A methionine on a strand of PCu(A)C, a copper chaperone from Rhodobium, lay at the centre of this site, touched by all three CDR loops of the starting nanobody.

Target: MPRLSAILAAATLGLAAATFAPAAYADDHAMMMEGGSATIGDLQLTGAWTRATPPAARAGGGYLKITNNGSKTDYLVSGSVDFAERVEIHEMSVINDVMKMRHLEDGLPVPPGETVALEPGSYHVMFMGMTEPLTEGKAVDVTLTFKNAGDVTIKMPVAKVGARSLAGDGGGMMHDHGNMDMQKSE

Starting nanobody: QVQLVESGGGSVQAGGSLRLSCAASGKTSGTIVVGWFRQAPGKEREGVAALFLLEDIGYYADSVKGRFTVSLDNAKNTVYLQMNSLKPEDTALYYCAATTSTEVGLFNPDSYDYWGQGTQVTVSA

In silico complex, binder last:
Amino acid sequence: MPRLSAILAAATLGLAAATFAPAAYADDHAMMMEGGSATIGDLQLTGAWTRATPPAARAGGGYLKITNNGSKTDYLVSGSVDFAERVEIHEMSVINDVMKMRHLEDGLPVPPGETVALEPGSYHVMFMGMTEPLTEGKAVDVTLTFKNAGDVTIKMPVAKVGARSLAGDGGGMMHDHGNMDMQKSE
Amino acid sequence: QVQLVESGGGSVQAGGSLRLSCAASGKTSGTIVVGWFRQAPGKEREGVAALFLLEDIGYYADSVKGRFTVSLDNAKNTVYLQMNSLKPEDTALYYCAATTSTEVGLFNPDSYDYWGQGTQVTVSA
């Protein structure tokens, strides 16, 4: 009996490279809240969020992206909320293991055609002198003051205590390890 | 005045884990960074971890990255240092320290105003 030639027509549809579908959009818990949005003049505000505060917290942080579709630089200078005494805009940086945190008294510039991101470890909206806690699953109204465009109110969903993003993975932060900071990621 | 008390030190075999606690009391509301430092016999005090309290962001010396994690329990006014995969060279007296400064050398002892008395960590080969 002649032996059958092994036809290596193993059509090998190799496993489709399992690729890309980032789990973030499949996580119902992370996808239930979208960041707040608002428009004032030529400014588009998107992805606004805050986090729940522990019972004794004296300060909180708010985050968003600001896109300037206009032709002139504007400045995010301040704001107001019903749950804190004042709102300041802060910058935090770590360079060569030196941390600097400062109030941007002249405001945060948003140049024409640019998007400026306020994120943990960089720029943030500071809620100073908290008078009420922020509760996970709620949303709060935050009024932001731009030097040229004026006042705009945006809704910030309240993420869990300790959140680093609304979707759970903002800025490349992994899990709950603290070893990926802004300086180290850059 | 801020008072810091470390606890949770002890002896463990290499590869083991310990969690240190830094309990704070007094006028703690102005604290911006809590640092963890260690001093082995005959060595200078070195920074190993720091926590920016307002945003709960941890920073780590290269020698401990991936093994140590710093965190805050704000309800208890306590900062933790979780130490995993411990090595004999981690043997030291561990201190927590605090500062109210807005410019901080995270691993520089001179940047910190308040210090605990230390807790001993001993890692056997």

All structures and binding outcomes here were predicted by computer from a modelled interface, not measured. Numbering runs sequentially along each chain, without an antibody scheme, and the parent sequence means the best design at each step.

## Step 1: Positions 32, 58 and 106

Swapping binder Ile32 to Thr, Gly58 to Leu and Leu106 to Trp was predicted to be harmful. Thr32 only grazed target Met101, where isoleucine had packed. Trp106 kept the backbone hydrogen bond to target Asp97 but traded Val94 for Met180, while Leu58 reached target Gln183. The nanobody shifted, and no single swap could be blamed.

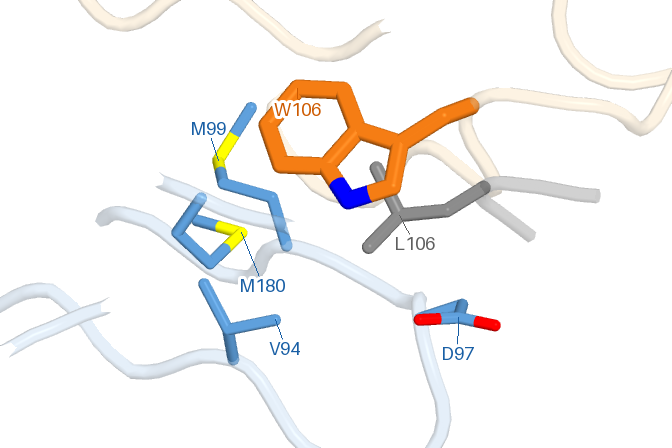
Leu106 to Trp, with the old side chain gray, the new one orange, and target Val94, Asp97, Met99 and Met180 blue. These views use one predicted model apiece and draw its polar contacts as dashes; only those that persist from model to model count as bonds in the text.

## Step 2: Positions 54 and 107

Binder Leu54 to Ser with Phe107 to Val was also predicted to be harmful. In CDR2, Leu54 had rested against target Ala59 and Met126; serine lost both, though its backbone bonded to target Arg51. Val107 still met target Asp97, so the lost hydrophobic packing at 54 seemed the likelier cause.

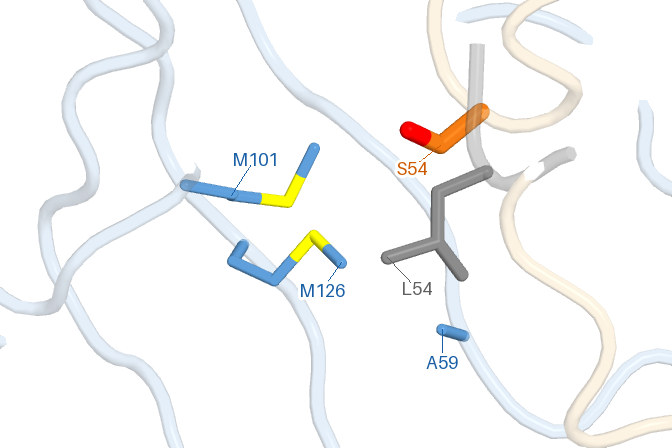
Leu54 to Ser beside target Ala59, Met101 and Met126.

## Step 3: Positions 55, 59 and 106

Changing binder Glu55 to Met, Tyr59 to Arg and Leu106 to Arg was predicted to be very harmful, and the nanobody could not be placed reliably. Glu55 had hydrogen-bonded to target Tyr63, His124 and the Gly121 backbone, a role methionine cannot fill. Tyr59 and Leu106 had covered target Val94, probably a poor neighbour for charged groups.

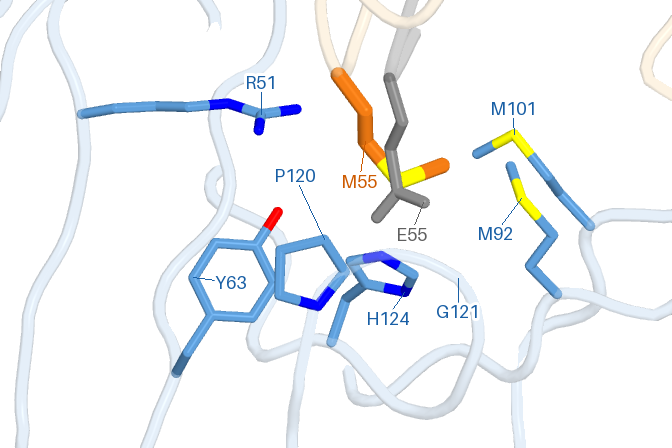
Glu55 to Met among target residues including Arg51, Tyr63, Gly121 and His124.

## Step 4: Positions 54 and 59

Binder Leu54 to Phe and Tyr59 to Trp were together predicted to be harmless, without gain, so the starting design remained the parent sequence. Phe54 preserved the packing against target Ala59 and Met126 and added a backbone bond to Arg51. Trp59 held target Val94 while reaching Gln183 and Lys184. Both positions apparently had room for larger hydrophobic groups.

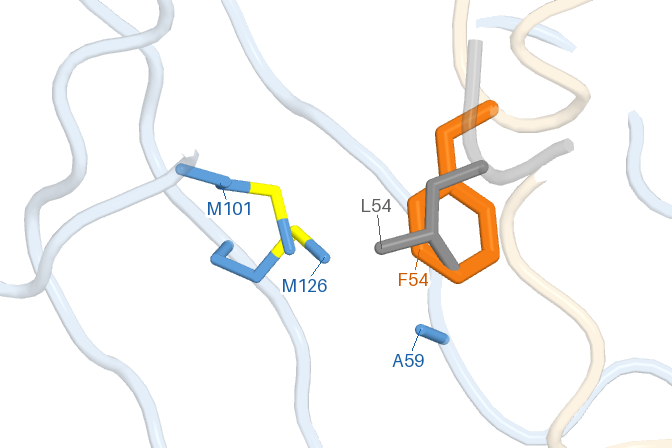
Leu54 to Phe beside target Ala59, Met101 and Met126.

## Step 5: Positions 32 and 54

The prediction for binder Ile32 to Phe with Leu54 to Asp was harmful. Phe32 left target Met101 and only brushed Met126. Asp54, like serine, gave up target Ala59 and Met126. All replacements at 54 made the backbone bond to target Arg51, so nonpolar packing seemed to be what set phenylalanine apart, although none was tested alone.

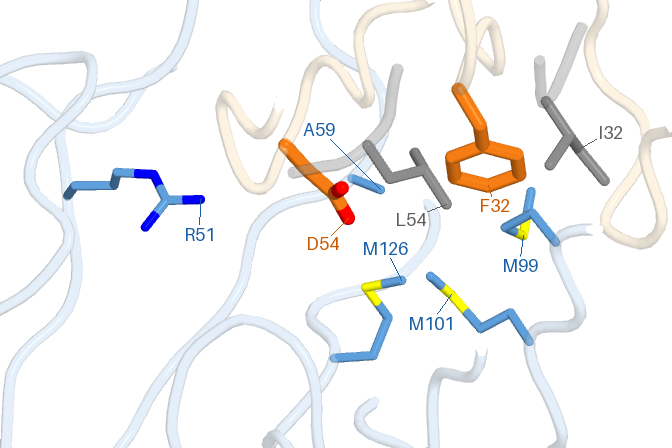
Leu54 to Asp and Ile32 to Phe with target Arg51, Ala59, Met99, Met101 and Met126.

## Step 6: Position 55

On its own, binder Glu55 to Asp was predicted to be helpful, and it entered the parent sequence. The shorter acid kept the hydrogen bonds to target Tyr63 and Gly121 and the packing against Pro120, but let go of His124 as the nanobody moved. Losing a methylene may have seated CDR2 better; the contacts alone did not explain the gain.

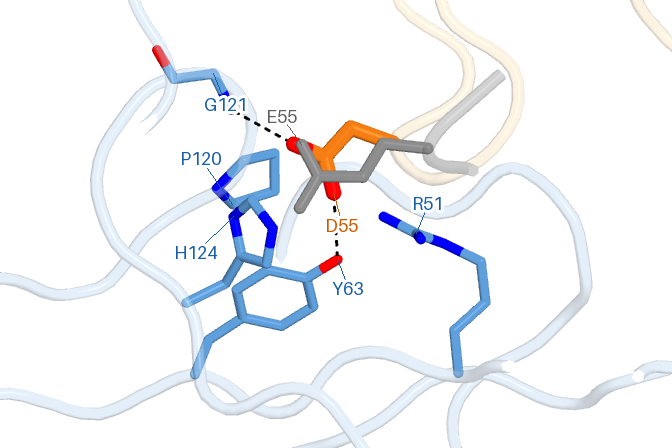
Glu55 to Asp with target Arg51, Tyr63, Pro120, Gly121 and His124.

## Step 7: Positions 55, 101 and 104

Binder Asp55 to Arg, Ser101 to Ala and Val104 to Phe were predicted to be severely harmful, leaving no trustworthy pose. Arginine removed the carboxylate that had bonded to target Tyr63 and Gly121, and may have been repelled by Arg51. Phenylalanine could also have crowded target Met99, which Val104 had lain against and Ser101 had only skimmed.

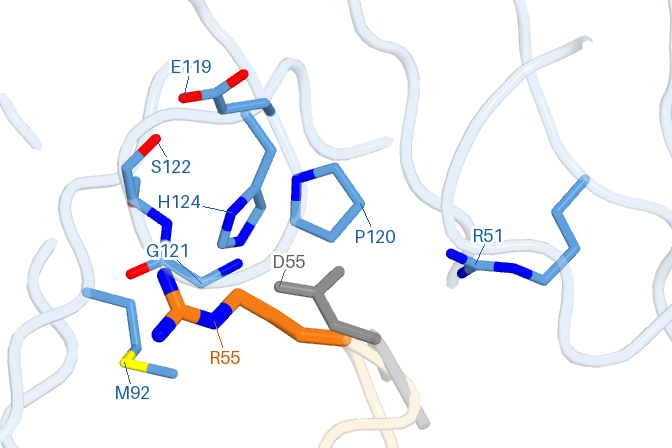
Asp55 to Arg, laid onto the earlier pose, near target Arg51, Pro120, Gly121 and His124.

## Step 8: Positions 101 and 105

Pairing binder Ser101 to Thr with Gly105 to Ser was predicted to be harmless. Both stayed at the margin, 101 near target Met99 and 105 near target Asp97 and Val98. A salt bridge formed between binder Glu103 and target Lys100, but with no net benefit the parent sequence stood.

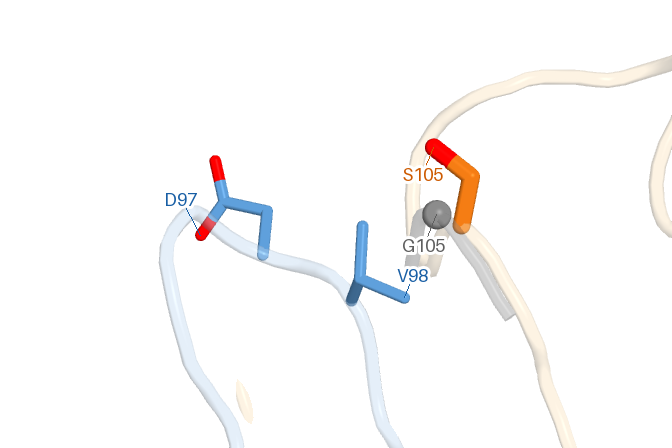
Gly105 to Ser beside target Asp97 and Val98.

## Step 9: Positions 104 and 106

Binder Val104 to Arg with Leu106 to Ile came out as very harmful in the prediction, with no dependable placement. These CDR3 residues had paired backbone to backbone with target Met99 and Asp97, respectively, and both had packed against Met99. A long charged side chain or a new β-branch could have disrupted that arrangement.

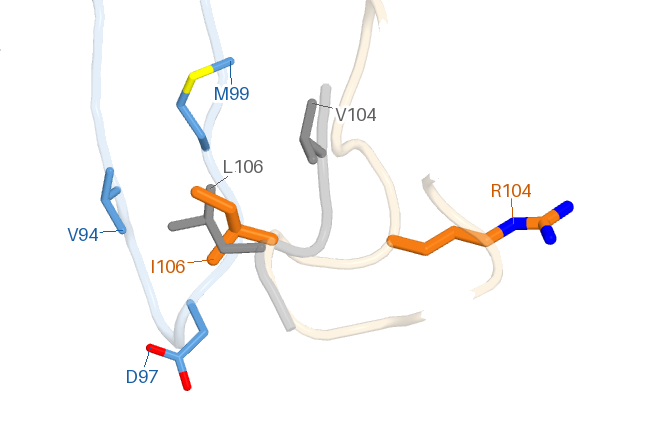
Leu106 to Ile and Val104 to Arg, laid onto the earlier pose, with target Val94, Asp97 and Met99.

## Step 10: Position 107

Binder Phe107 to His was predicted to be harmless and was not retained. The imidazole leaned on target Asp97 as the phenyl ring had, suggesting that this contact tolerated some polarity.

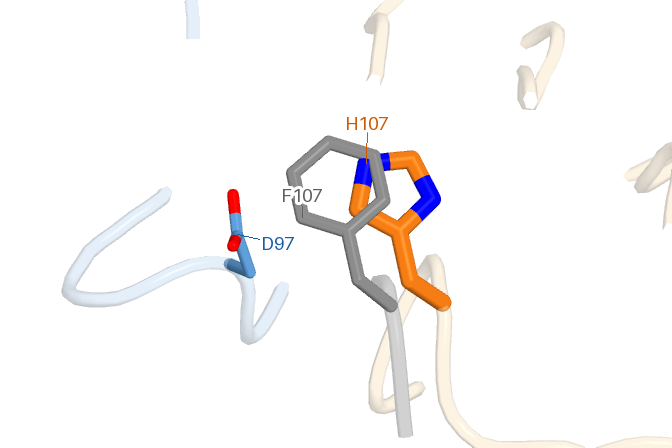
Phe107 to His beside target Asp97.

## Step 11: Positions 103 and 107

Also harmless in the prediction was binder Glu103 to His with Phe107 to Tyr. His103 stayed against target Lys100 and added Val98, while Tyr107 remained on target Asp97. Binder Val33 lost touch with target Met99, and neither swap was kept.

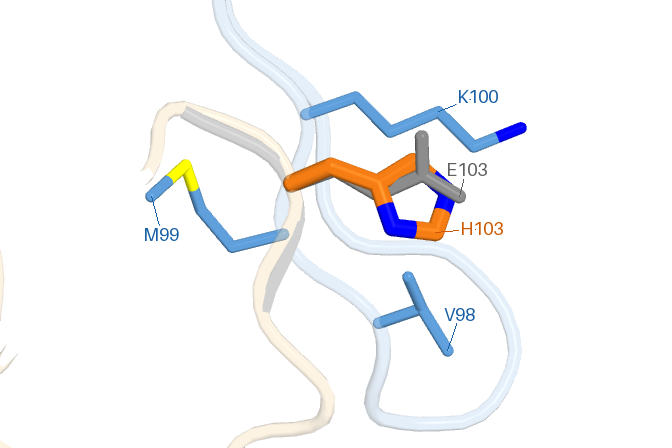
Glu103 to His with target Val98, Met99 and Lys100.

## Step 12: Position 103

Binder Glu103 to Thr was predicted to make no real difference, leaving the parent sequence unchanged. Threonine lay against target Lys100 just as glutamate had, so an acid seemed unnecessary despite the neighbouring positive charge.

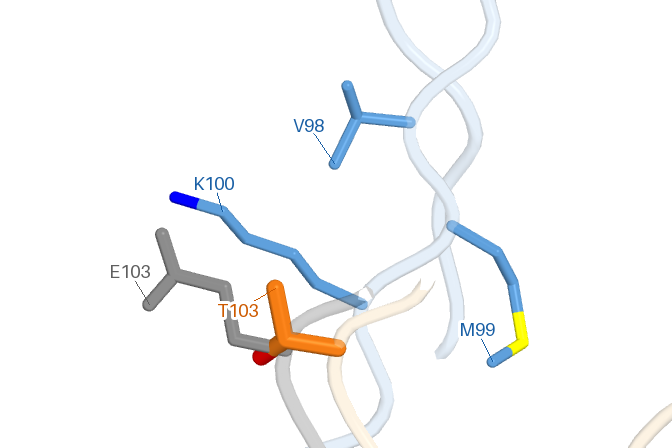
Glu103 to Thr with target Val98, Met99 and Lys100.

## Step 13: Positions 29 and 105

Together, binder Ser29 to Gly and Gly105 to Ser were predicted to be helpful, and both were carried forward. Ser29 had packed and hydrogen-bonded with target Arg58; glycine bonded to it backbone to backbone, perhaps thanks to its flexibility. Ser105 still only grazed target Asp97 and Val98. As the nanobody shifted, its Asp55, Asp56 and Ile57 engaged target Arg51, Gly162 and Arg164, respectively. Step 8 hinted that Ser105 added little, but Gly29 was never isolated.

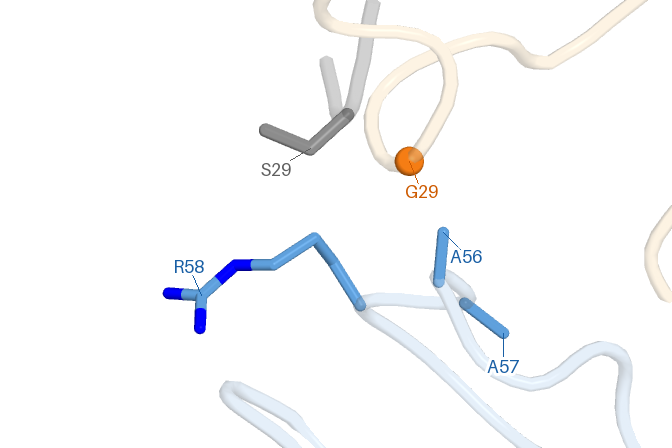
Ser29 to Gly beside target Ala56, Ala57 and Arg58.

## Step 14: Positions 56, 108 and 111

Binder Asp56 to Asn, Asn108 to Asp and Ser111 to Asp were predicted to be helpful, and all joined the parent sequence. Asn56 kept the bond to the target's Gly162 backbone but left Arg51, which now formed a salt bridge with binder Asp55 in place of a backbone bond. Neutralising the adjacent acid may have encouraged that pairing. Positions 108 and 111 had no lasting target contact before or after, though indirect effects remained possible.

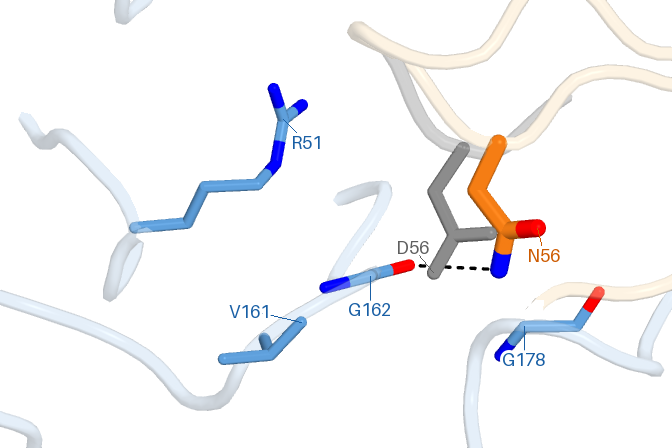
Asp56 to Asn with target Arg51, Val161, Gly162 and Gly178.

## Step 15: Position 32

Binder Ile32 to Thr, now alone, was predicted to be harmless and was not adopted. Isoleucine by then only brushed target Met99 and Met101, and threonine made no stable contact, so there was apparently little to lose. The pose had changed since step 1, leaving this swap's role there unsettled.

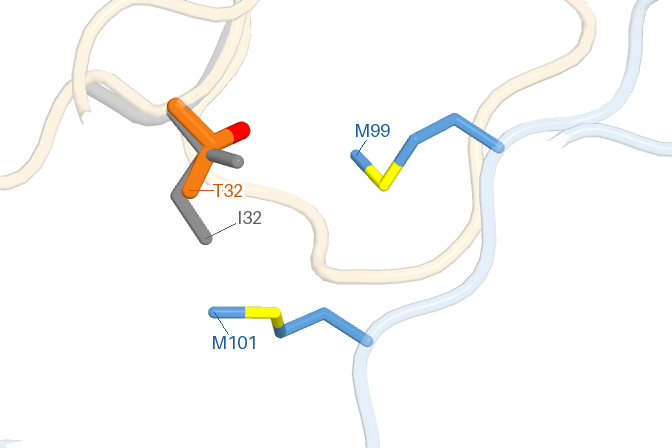
Ile32 to Thr near target Met99 and Met101.

## What the predictions favored

The best design came from step 14 and was predicted to bind far better than the start. It carried Ser29 to Gly, Glu55 to Asp, Asp56 to Asn, Gly105 to Ser, Asn108 to Asp and Ser111 to Asp.

Final nanobody: QVQLVESGGGSVQAGGSLRLSCAASGKTGGTIVVGWFRQAPGKEREGVAALFLLDNIGYYADSVKGRFTVSLDNAKNTVYLQMNSLKPEDTALYYCAATTSTEVSLFDPDDYDYWGQGTQVTVSA

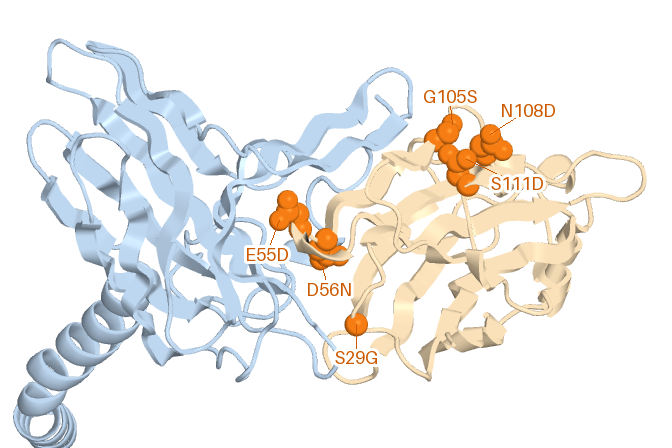
The final complex, with the target pale blue, the binder pale orange and side chains that differ from the start as orange spheres.

The predictions favored a short acid at binder position 55, which finally engaged target Arg51, Tyr63, Gly121 and His124. Around it they favored hydrophobic side chains: Leu or Phe at 54 against target Met126, and Tyr or Trp at 59 against target Val94. Binder Phe52, never varied, covered target Met92 and Met101. In CDR3, Thr102, Val104 and Leu106 paired their backbones with target Met101, Met99 and Asp97, the valine and leucine also packing against Met99.

Binder Gly29 and Asn56 were favored within combinations, whereas 103 and 107 tolerated several side chains. The swaps to avoid, all judged in company with others, were a small polar or acidic residue at 54, loss of the acid at 55, arginine at 59, and bulky, charged or differently branched replacements for Val104 and Leu106.